# Antibody substitutions against a Gemmata helix-turn-helix domain protein

Target, a helix-turn-helix domain protein from Gemmata: MARPATPMFPEPTAEEICSEGALSPDGAAEFTSLSRPEIDRAIARGEIEIFRYGRRVLIAKREAVRWLATYLEASRQNAGRI

Starting antibody Fv, numbered sequentially along each chain: VH: QVQLVESGGGVVQPGRSLRLSCAASGFTFIFFNMHWIRQSPGKGLEWVAIIKADDGKKYYADSVKGRFTISRDNSKNTLYLQMNSLRAEDTAVYYCAKDVRGSPYFAYGMGVWGQGTTVTVSS VL: DIQMTQSPSTLSTSVGDRVTITCRASQSVYNRLAWYQQKPGKAPKLLIYKASTLQSGVPSRFSGSGSGTEFTLTISSLQPDDFATYYCQQYYNTITFGQGTKLEIK

Computed backbone of the complex, before any changes:
């Protein structure tokens, strides 16, 4: 009998993902100091992980931090290039 | 609109090296995991490598591990595949692909593919 | 080392028909499964990921179902543009593709 495969990427529990709370898109805009349309565009482009509960969109606070940090790194590199 | 354009393919002898490039545009490159996939008549579609956006970790198919290196230059929006010690079985069309989402937790799927560049390894 | 096996290998069908293509994994891949469409001379195009999530811009006649080891891609009413080869792909442990299902006009 074959053993179950281990996933290639770590798969965190919902508790781990939401350990520091979750934000609505409006809350994410406030938290990151960006506009709501900027958050909506990031979601539409698939840059930021979301979860759905019915029609509600939730963004883990940890994910908002990761996305903002990645956004800052992209901006620093582009500013150095033009 | 998202575009991926591969280049660097060609005909080479076994044991030689090639470097493939993938020029990306139409999206914020640094957010997304990026893949190389190849396709051949004998083996069909075969995933080759991924480089993760968040931490830059690299994962390879067993068939290429130790011989191929995936890398990215975020300032140039370019993905690379360095292919060393090439073998006849590496002959394929090589595609770069953007993961459908920029997630550190999950891989999803190859949302956008380039048109491919052909690598032929023959004596 | 998760093998993906598609059935059938070739399917002859007519415009307007309901089409079902099956993909089986050698071990559970949970919902980490994607479906692709490929036409000759073109790169594959993503249709579905997470077993049942429709990629943006893909017509709603495409749907995916299943979990664990058995998955299906369904085209509810076949259109002329849908004649192509379809691949499943797991991304749970490494990444592997099925061998493909060619959908031909009858």
């Amino acid at each position: 009998m074959a053993r179950p495969a281990t996933p290639m990427f770590p798969e965190p529990t919902a508790e781990e993902i939401c350990s520091e709370g979750a934000l609505s898109p409006d809350g994410a805009a406030e938290f990151t100091s960006l506009s709501r349309p900027e958050i909506d565009r990031a979601i539409a482009r698939g840059e930021i992980e979301i979860f759905r509960y019915g029609r509600r969109v939730l963004i883990a606070k940890r994910e908002a931090v990761r996305w903002l940090a990645t956004y800052l790194e992209a901006s620093r590199q582009n500013a150095g290039r033009i | 609109q998202v575009q991926l354009v591969e280049s660097g393919g060609g005909v080479v002898q076994p044991g030689r090296s090639l470097r493939l490039s993938c020029a990306a545009s139409g999206f914020t490159f640094i957010f997304f995991n990026m893949h190389w996939i190849r396709q051949s008549p004998g083996k069909g579609l075969e995933w080759v490598a991924i480089i993760k956006a968040d931490d830059g970790k690299k994962y390879y198919a067993d068939s290429v591990k130790g011989r191929f290196t995936i890398s990215r230059d975020n300032s140039k929006n370019t993905l690379y595949l360095q292919m060393n010690s090439l073998r006849a079985e590496d002959t394929a069309v090589y595609y770069c692909a953007k993961d459908v989402r920029g997630s550190p937790y999950f891989a999803y799927g190859m949302g956008v593919w380039g048109q491919g560049t052909t690598v032929t390894v023959s004596s | 080392d998760i093998q993906m096996t598609q059935s059938p290998s070739t399917l002859s069908t007519s415009v307007g028909d309901r089409v079902t293509i099956t993909c089986r994994a050698s071990q559970s891949v949970y919902n980490r499964l994607a479906w692709y469409q490929q036409k000759p001379g073109k790169a594959p195009k993503l249709l579905i990921y997470k077993a049942s999530t429709l990629q943006s811009g893909v017509p709603s006649r495409f749907s995916g179902s299943g979990s664990g080891t058995e998955f299906t891609l369904t085209i509810s009413s076949l259109q002329p543009d849908d004649f192509a080869t379809y691949y499943c792909q797991q991304y749970y442990n490494t990444i592997t593709f099925g061998q493909g299902t060619k959908l031909e006009i009858k």

The structures and binding outcomes described here are all computed, not measured.

## 1. Heavy F32Y + G102R

Heavy F32 in CDR-H1 lies against target G46 and E47, while the backbone of heavy G102 in CDR-H3 hydrogen-bonds to target G46 and R66. The predicted effect is negative, and no reliable pose emerges. Arginine may crowd this close backbone approach, although the added tyrosine hydroxyl could also contribute.

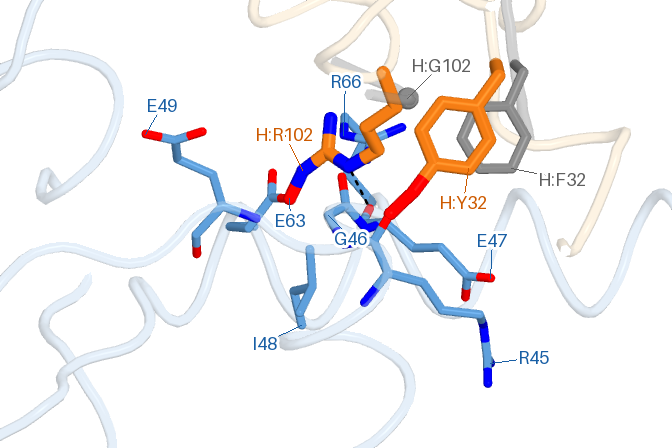
Heavy F32Y + G102R near target G46, E47 and R66, with old side chains gray, new ones orange and target residues blue. The close-ups each come from a single predicted structure, whose polar contacts are dashed; some don't hold up in repeat predictions, and the text doesn't count them.

## 2. Heavy R101G + Y108F

In CDR-H3, heavy R101 forms a salt bridge with target E49 and hydrogen-bonds to the target I48 backbone. Heavy Y108 also hydrogen-bonds to E49. The pair has a negative predicted effect, leaving the binding mode uncertain. Both substitutions remove polar groups, and glycine may also loosen the loop.

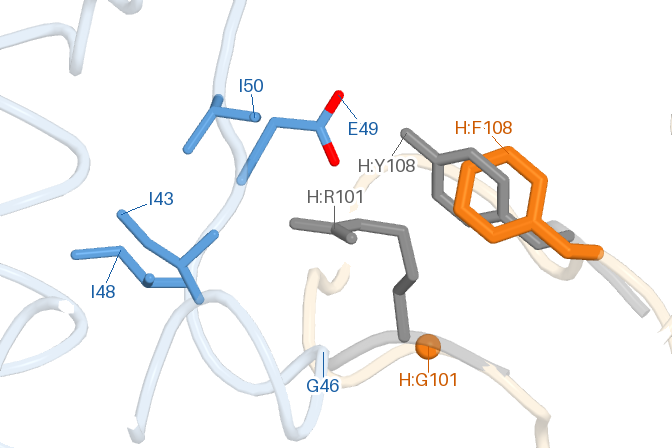
Heavy R101G + Y108F beside target G46, I48 and E49.

## 3. Heavy I30T + light T94D

Heavy I30 in CDR-H1 rests on target helix residues T70, E73 and A74, and light T94 in CDR-L3 grazes target M8. The predicted effect is negative. No dependable pose is found, so reduced nonpolar cover of the helix and a charge beside methionine both remain possible causes.

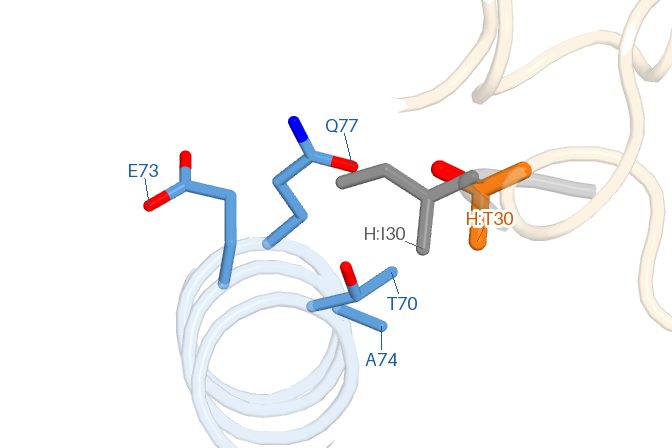
Heavy I30T beside target T70, E73 and A74.

## 4. Heavy Y105F + light T94Y

Heavy Y105 in CDR-H3 contacts target P12, and light T94 sits at the edge of target M8. Together the substitutions give a negative predicted effect and an uncertain pose. The original contacts do not explain the loss.

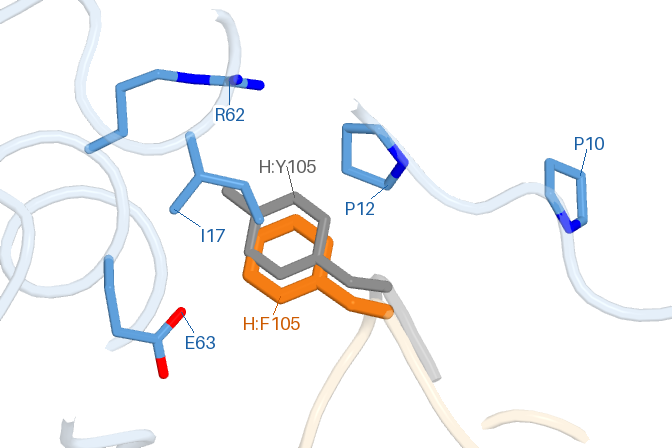
Heavy Y105F near target P12, I17 and E63.

## 5. Heavy Y108F

This mutant removes only the hydroxyl through which heavy Y108 bonds to target E49. Its predicted effect is neutral, and the substitution is not retained. The phenylalanine contacts target F9, which may offset the lost bond. This suggests that heavy R101G was the main liability in mutant 2.

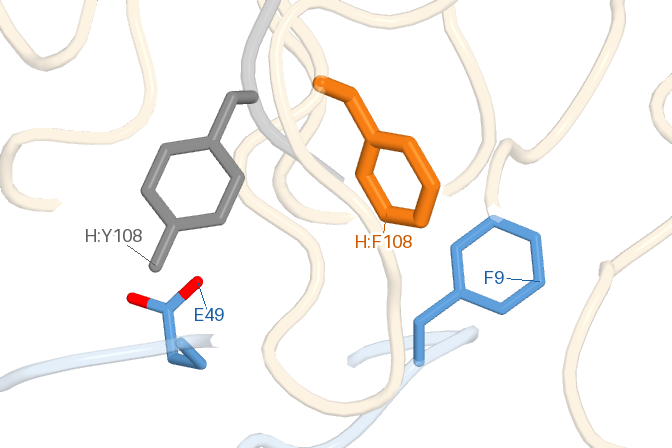
Heavy Y108F with target F9 and E49.

## 6. Heavy F31H

Heavy F31 in CDR-H1 fits against target E47, W67, T70 and Y71. With histidine, the predicted effect is negative and the antibody cannot be placed with confidence. A smaller, more polar ring probably suits this largely aromatic patch less well.

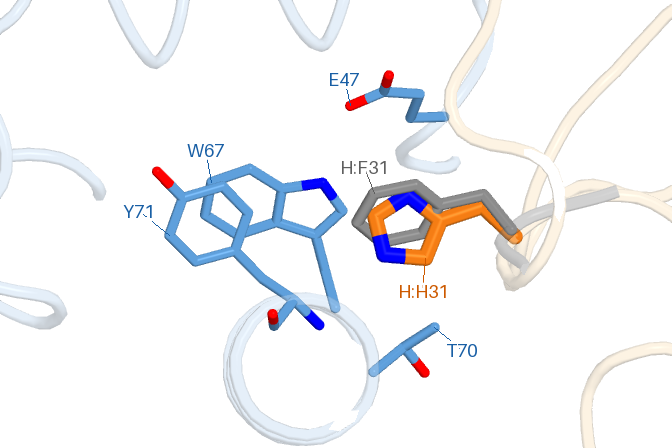
Heavy F31H overlaid on the earlier pose, with target E47, W67, T70 and Y71.

## 7. Heavy P104A

Heavy P104 in CDR-H3 leans on target R66. The predicted effect of alanine is neutral, so proline stays. Alanine only brushes R66, suggesting that neither the fuller contact nor proline's rigidity is essential.

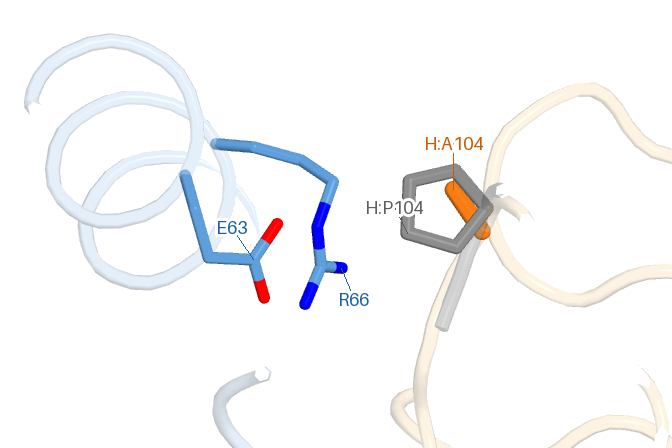
Heavy P104A beside target E63 and R66.

## 8. Heavy F31N + K52V

Heavy F31 covers the patch around target W67 and Y71, and heavy K52 in CDR-H2 lies along target F9. Here the predicted effect is strongly negative, with no trustworthy pose. Shortening both side chains may weaken separate parts of the interface at once.

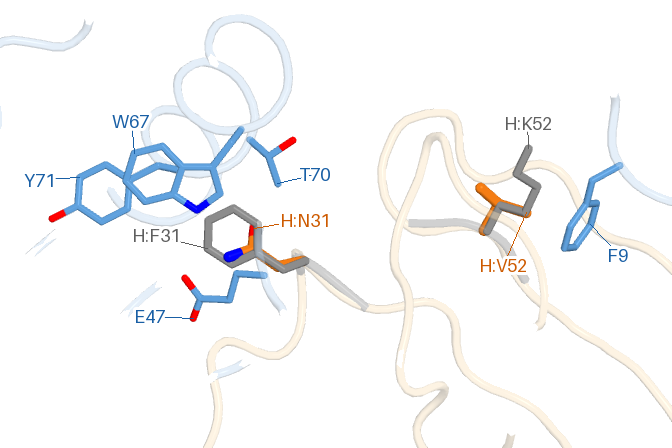
Heavy F31N + K52V overlaid on the earlier pose, near target F9, W67 and Y71.

## 9. Heavy F31I

A branched hydrophobic side chain replaces the heavy F31 ring that meets target E47, W67, T70 and Y71. The predicted effect is negative, and the pose is unresolved. Taken with the histidine result, this suggests that the site needs a broad, flat, nonpolar surface.

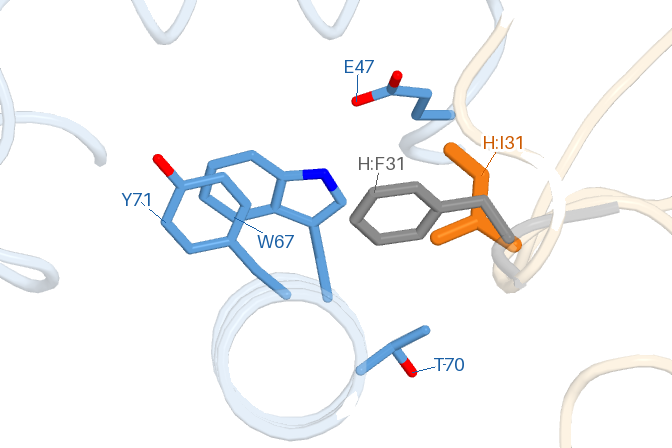
Heavy F31I overlaid on the earlier pose, with target E47, W67, T70 and Y71.

## 10. Heavy R101I + A107E

Heavy R101 bonds to target E49 and the I48 backbone, while heavy A107 in CDR-H3 touches target F9. A strongly negative effect is predicted, without a reliable pose. Isoleucine has no side-chain hydrogen-bond donor, and glutamate brings charge to a nonpolar ring. Either could be costly.

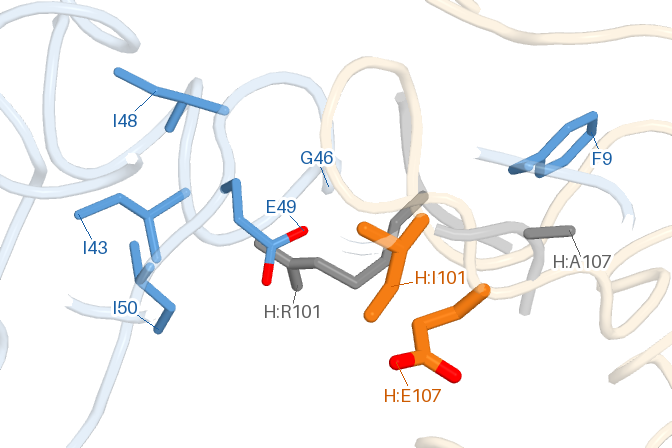
Heavy R101I + A107E overlaid on the earlier pose, near target F9, I48 and E49.

## 11. Heavy R101Q + A107M

The same positions change, with heavy R101 facing target I48 and E49 and heavy A107 facing target F9. The predicted effect is positive, making this the best design so far. Glutamine gives up the salt bridge but hydrogen-bonds to the target backbone at G46 and I48, and methionine lies against F9. Backbone recognition and a larger nonpolar contact may both help, but their contributions are not separated.

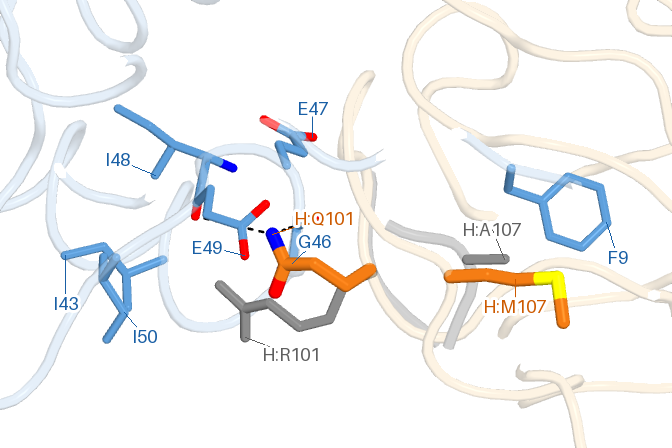
Heavy R101Q + A107M with target F9, G46, I48 and E49.

## 12. Heavy I30S + F31L

In the best design so far, heavy I30 contacts target T70 and A74, and heavy F31 meets target E47, W67, T70 and Y71. The predicted effect proves strongly negative, and no dependable pose remains. Serine is small and leucine lacks a ring, so the pair probably covers the target helix poorly.

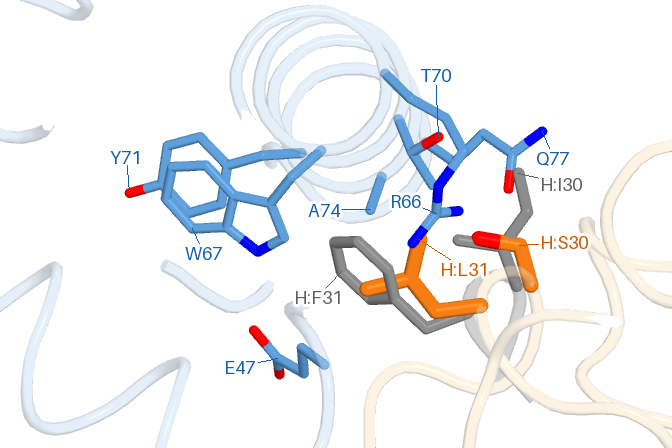
Heavy I30S + F31L overlaid on the earlier pose, near target W67, T70, Y71 and A74.

## 13. Heavy T28R + F106Y

Heavy T28 in CDR-H1 hydrogen-bonds to target E47, and heavy F106 in CDR-H3 contacts target E11, I17 and E49. The predicted effect is positive, and both substitutions are carried forward.

Arginine forms a salt bridge with E47 and touches target Y71, despite approaching the like charge of target R45. Tyrosine keeps the earlier contacts, reaches target P12 and F51, and hydrogen-bonds to the P12 backbone. Elsewhere, heavy Y105 gains a hydrogen bond to target E63, while light Y92 loses one to the target A5 backbone. Either substitution could account for the gain.

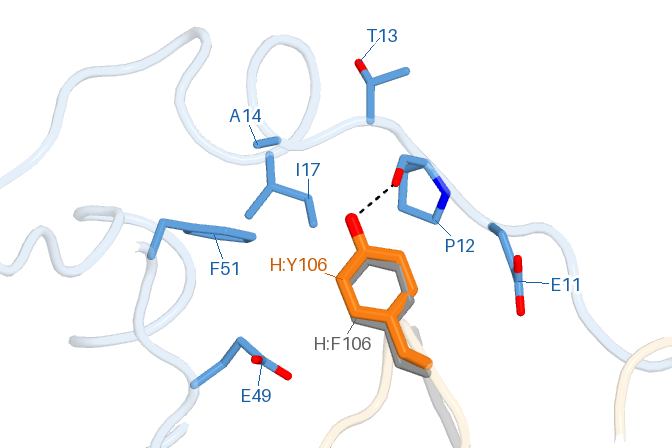
Heavy F106Y among target E11, P12, I17, E49 and F51.

## 14. Heavy Y59E + Y106K

Heavy Y59 in CDR-H2 rests on target M8 and F9, and heavy Y106 spans target E11, P12, I17, E49 and F51. Relative to mutant 13, the predicted effect is negative. Glutamate still touches M8 and F9, but lysine retains only E11, and heavy Y105 loses contact with target E49 and E63. Charge apparently does not compensate for the lost aromatic packing, though the substitutions are not tested separately.

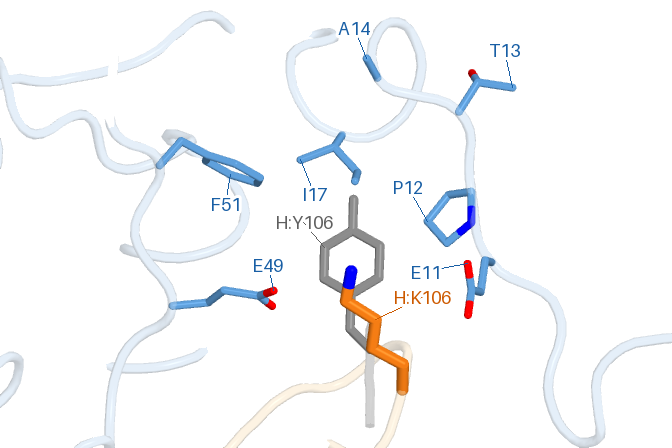
Heavy Y106K near target E11, P12, I17, E49 and F51.

## 15. Heavy I50G + S103V

Heavy I50 in CDR-H2 contacts target F9, and heavy S103 in CDR-H3 hydrogen-bonds to target E49. This combination has a strongly negative predicted effect. Glycine makes no stable contact, valine touches E49 without bonding, and heavy Q101 loses its hold on target G46. A gap beside F9 and a nonpolar group against the carboxylate are both plausible causes.

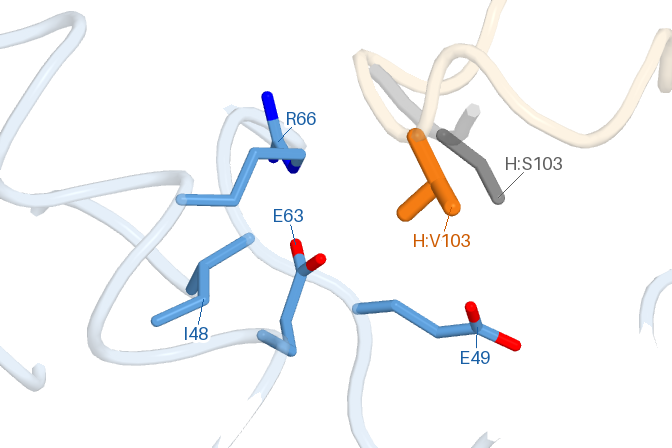
Heavy S103V near target I48, E49 and R66.

## 16. Heavy M107Y

Heavy M107, introduced in mutant 11, lies against target F9. For tyrosine, the predicted effect is strongly positive, and the substitution is kept. The new ring also contacts F9. Heavy I50 now reaches target M8, and heavy K52 and Y105 hydrogen-bond to the target backbone at M8 and E11, respectively. Some contacts lapse, including heavy Y59 with F9 and heavy Y106 with target I17. Aromatic packing may seat the target's N-terminal loop more favorably.

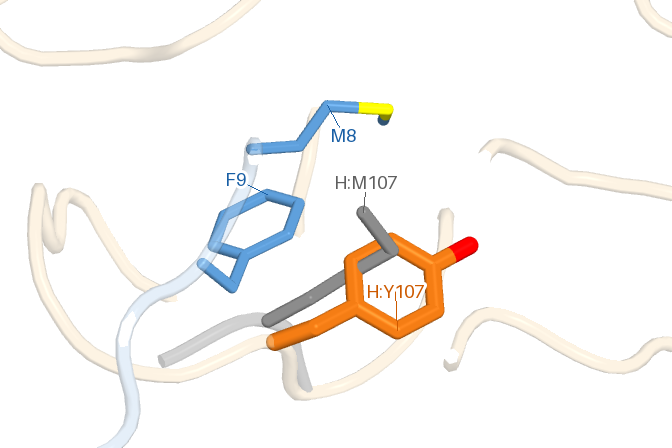
Heavy M107Y beside target M8 and F9.

## Final design and target preferences

Mutant 16 is the best overall. It carries heavy T28R + R101Q + F106Y + A107Y, has a confidently modelled interface, and is predicted to bind far better than the starting antibody.

Final sequence: VH: QVQLVESGGGVVQPGRSLRLSCAASGFRFIFFNMHWIRQSPGKGLEWVAIIKADDGKKYYADSVKGRFTISRDNSKNTLYLQMNSLRAEDTAVYYCAKDVQGSPYYYYGMGVWGQGTTVTVSS VL: DIQMTQSPSTLSTSVGDRVTITCRASQSVYNRLAWYQQKPGKAPKLLIYKASTLQSGVPSRFSGSGSGTEFTLTISSLQPDDFATYYCQQYYNTITFGQGTKLEIK

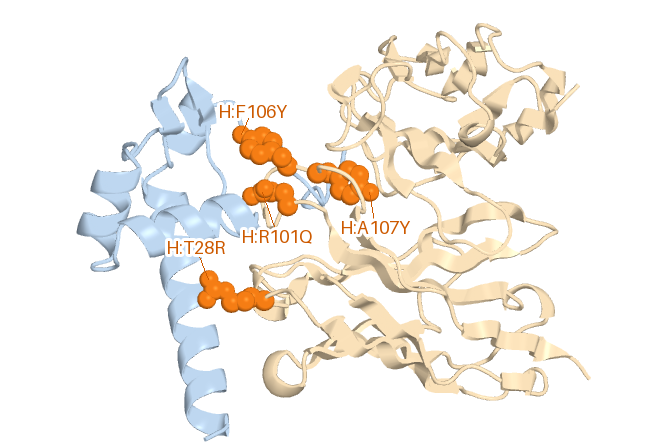
The final complex, with the target pale blue, the antibody pale orange and side chains that differ from the start as orange spheres.

The predictions favor aromatic side chains at two sites, each supported by single substitutions: tyrosine at heavy 107 against target F9, and phenylalanine at heavy 31 against target W67, T70 and Y71.

The other preferences rest on paired substitutions and are less certain. Around the target's G46–E49 loop, they are arginine at heavy 28 for E47, glutamine at heavy 101 for the backbone, glycine at heavy 102 for a close approach, and serine at heavy 103 for E49. Tyrosine at heavy 106 suits target P12 and F51, while isoleucines at heavy 30 and 50 cover the T70–A74 helix and M8–F9, respectively. Heavy P104A and Y108F are each tolerated.

The predictions argue against smaller or nonaromatic residues at heavy 31 and, more tentatively, against charges at heavy 59, 106 or 107 and the loss of hydrogen-bond donors at heavy 101 or 103.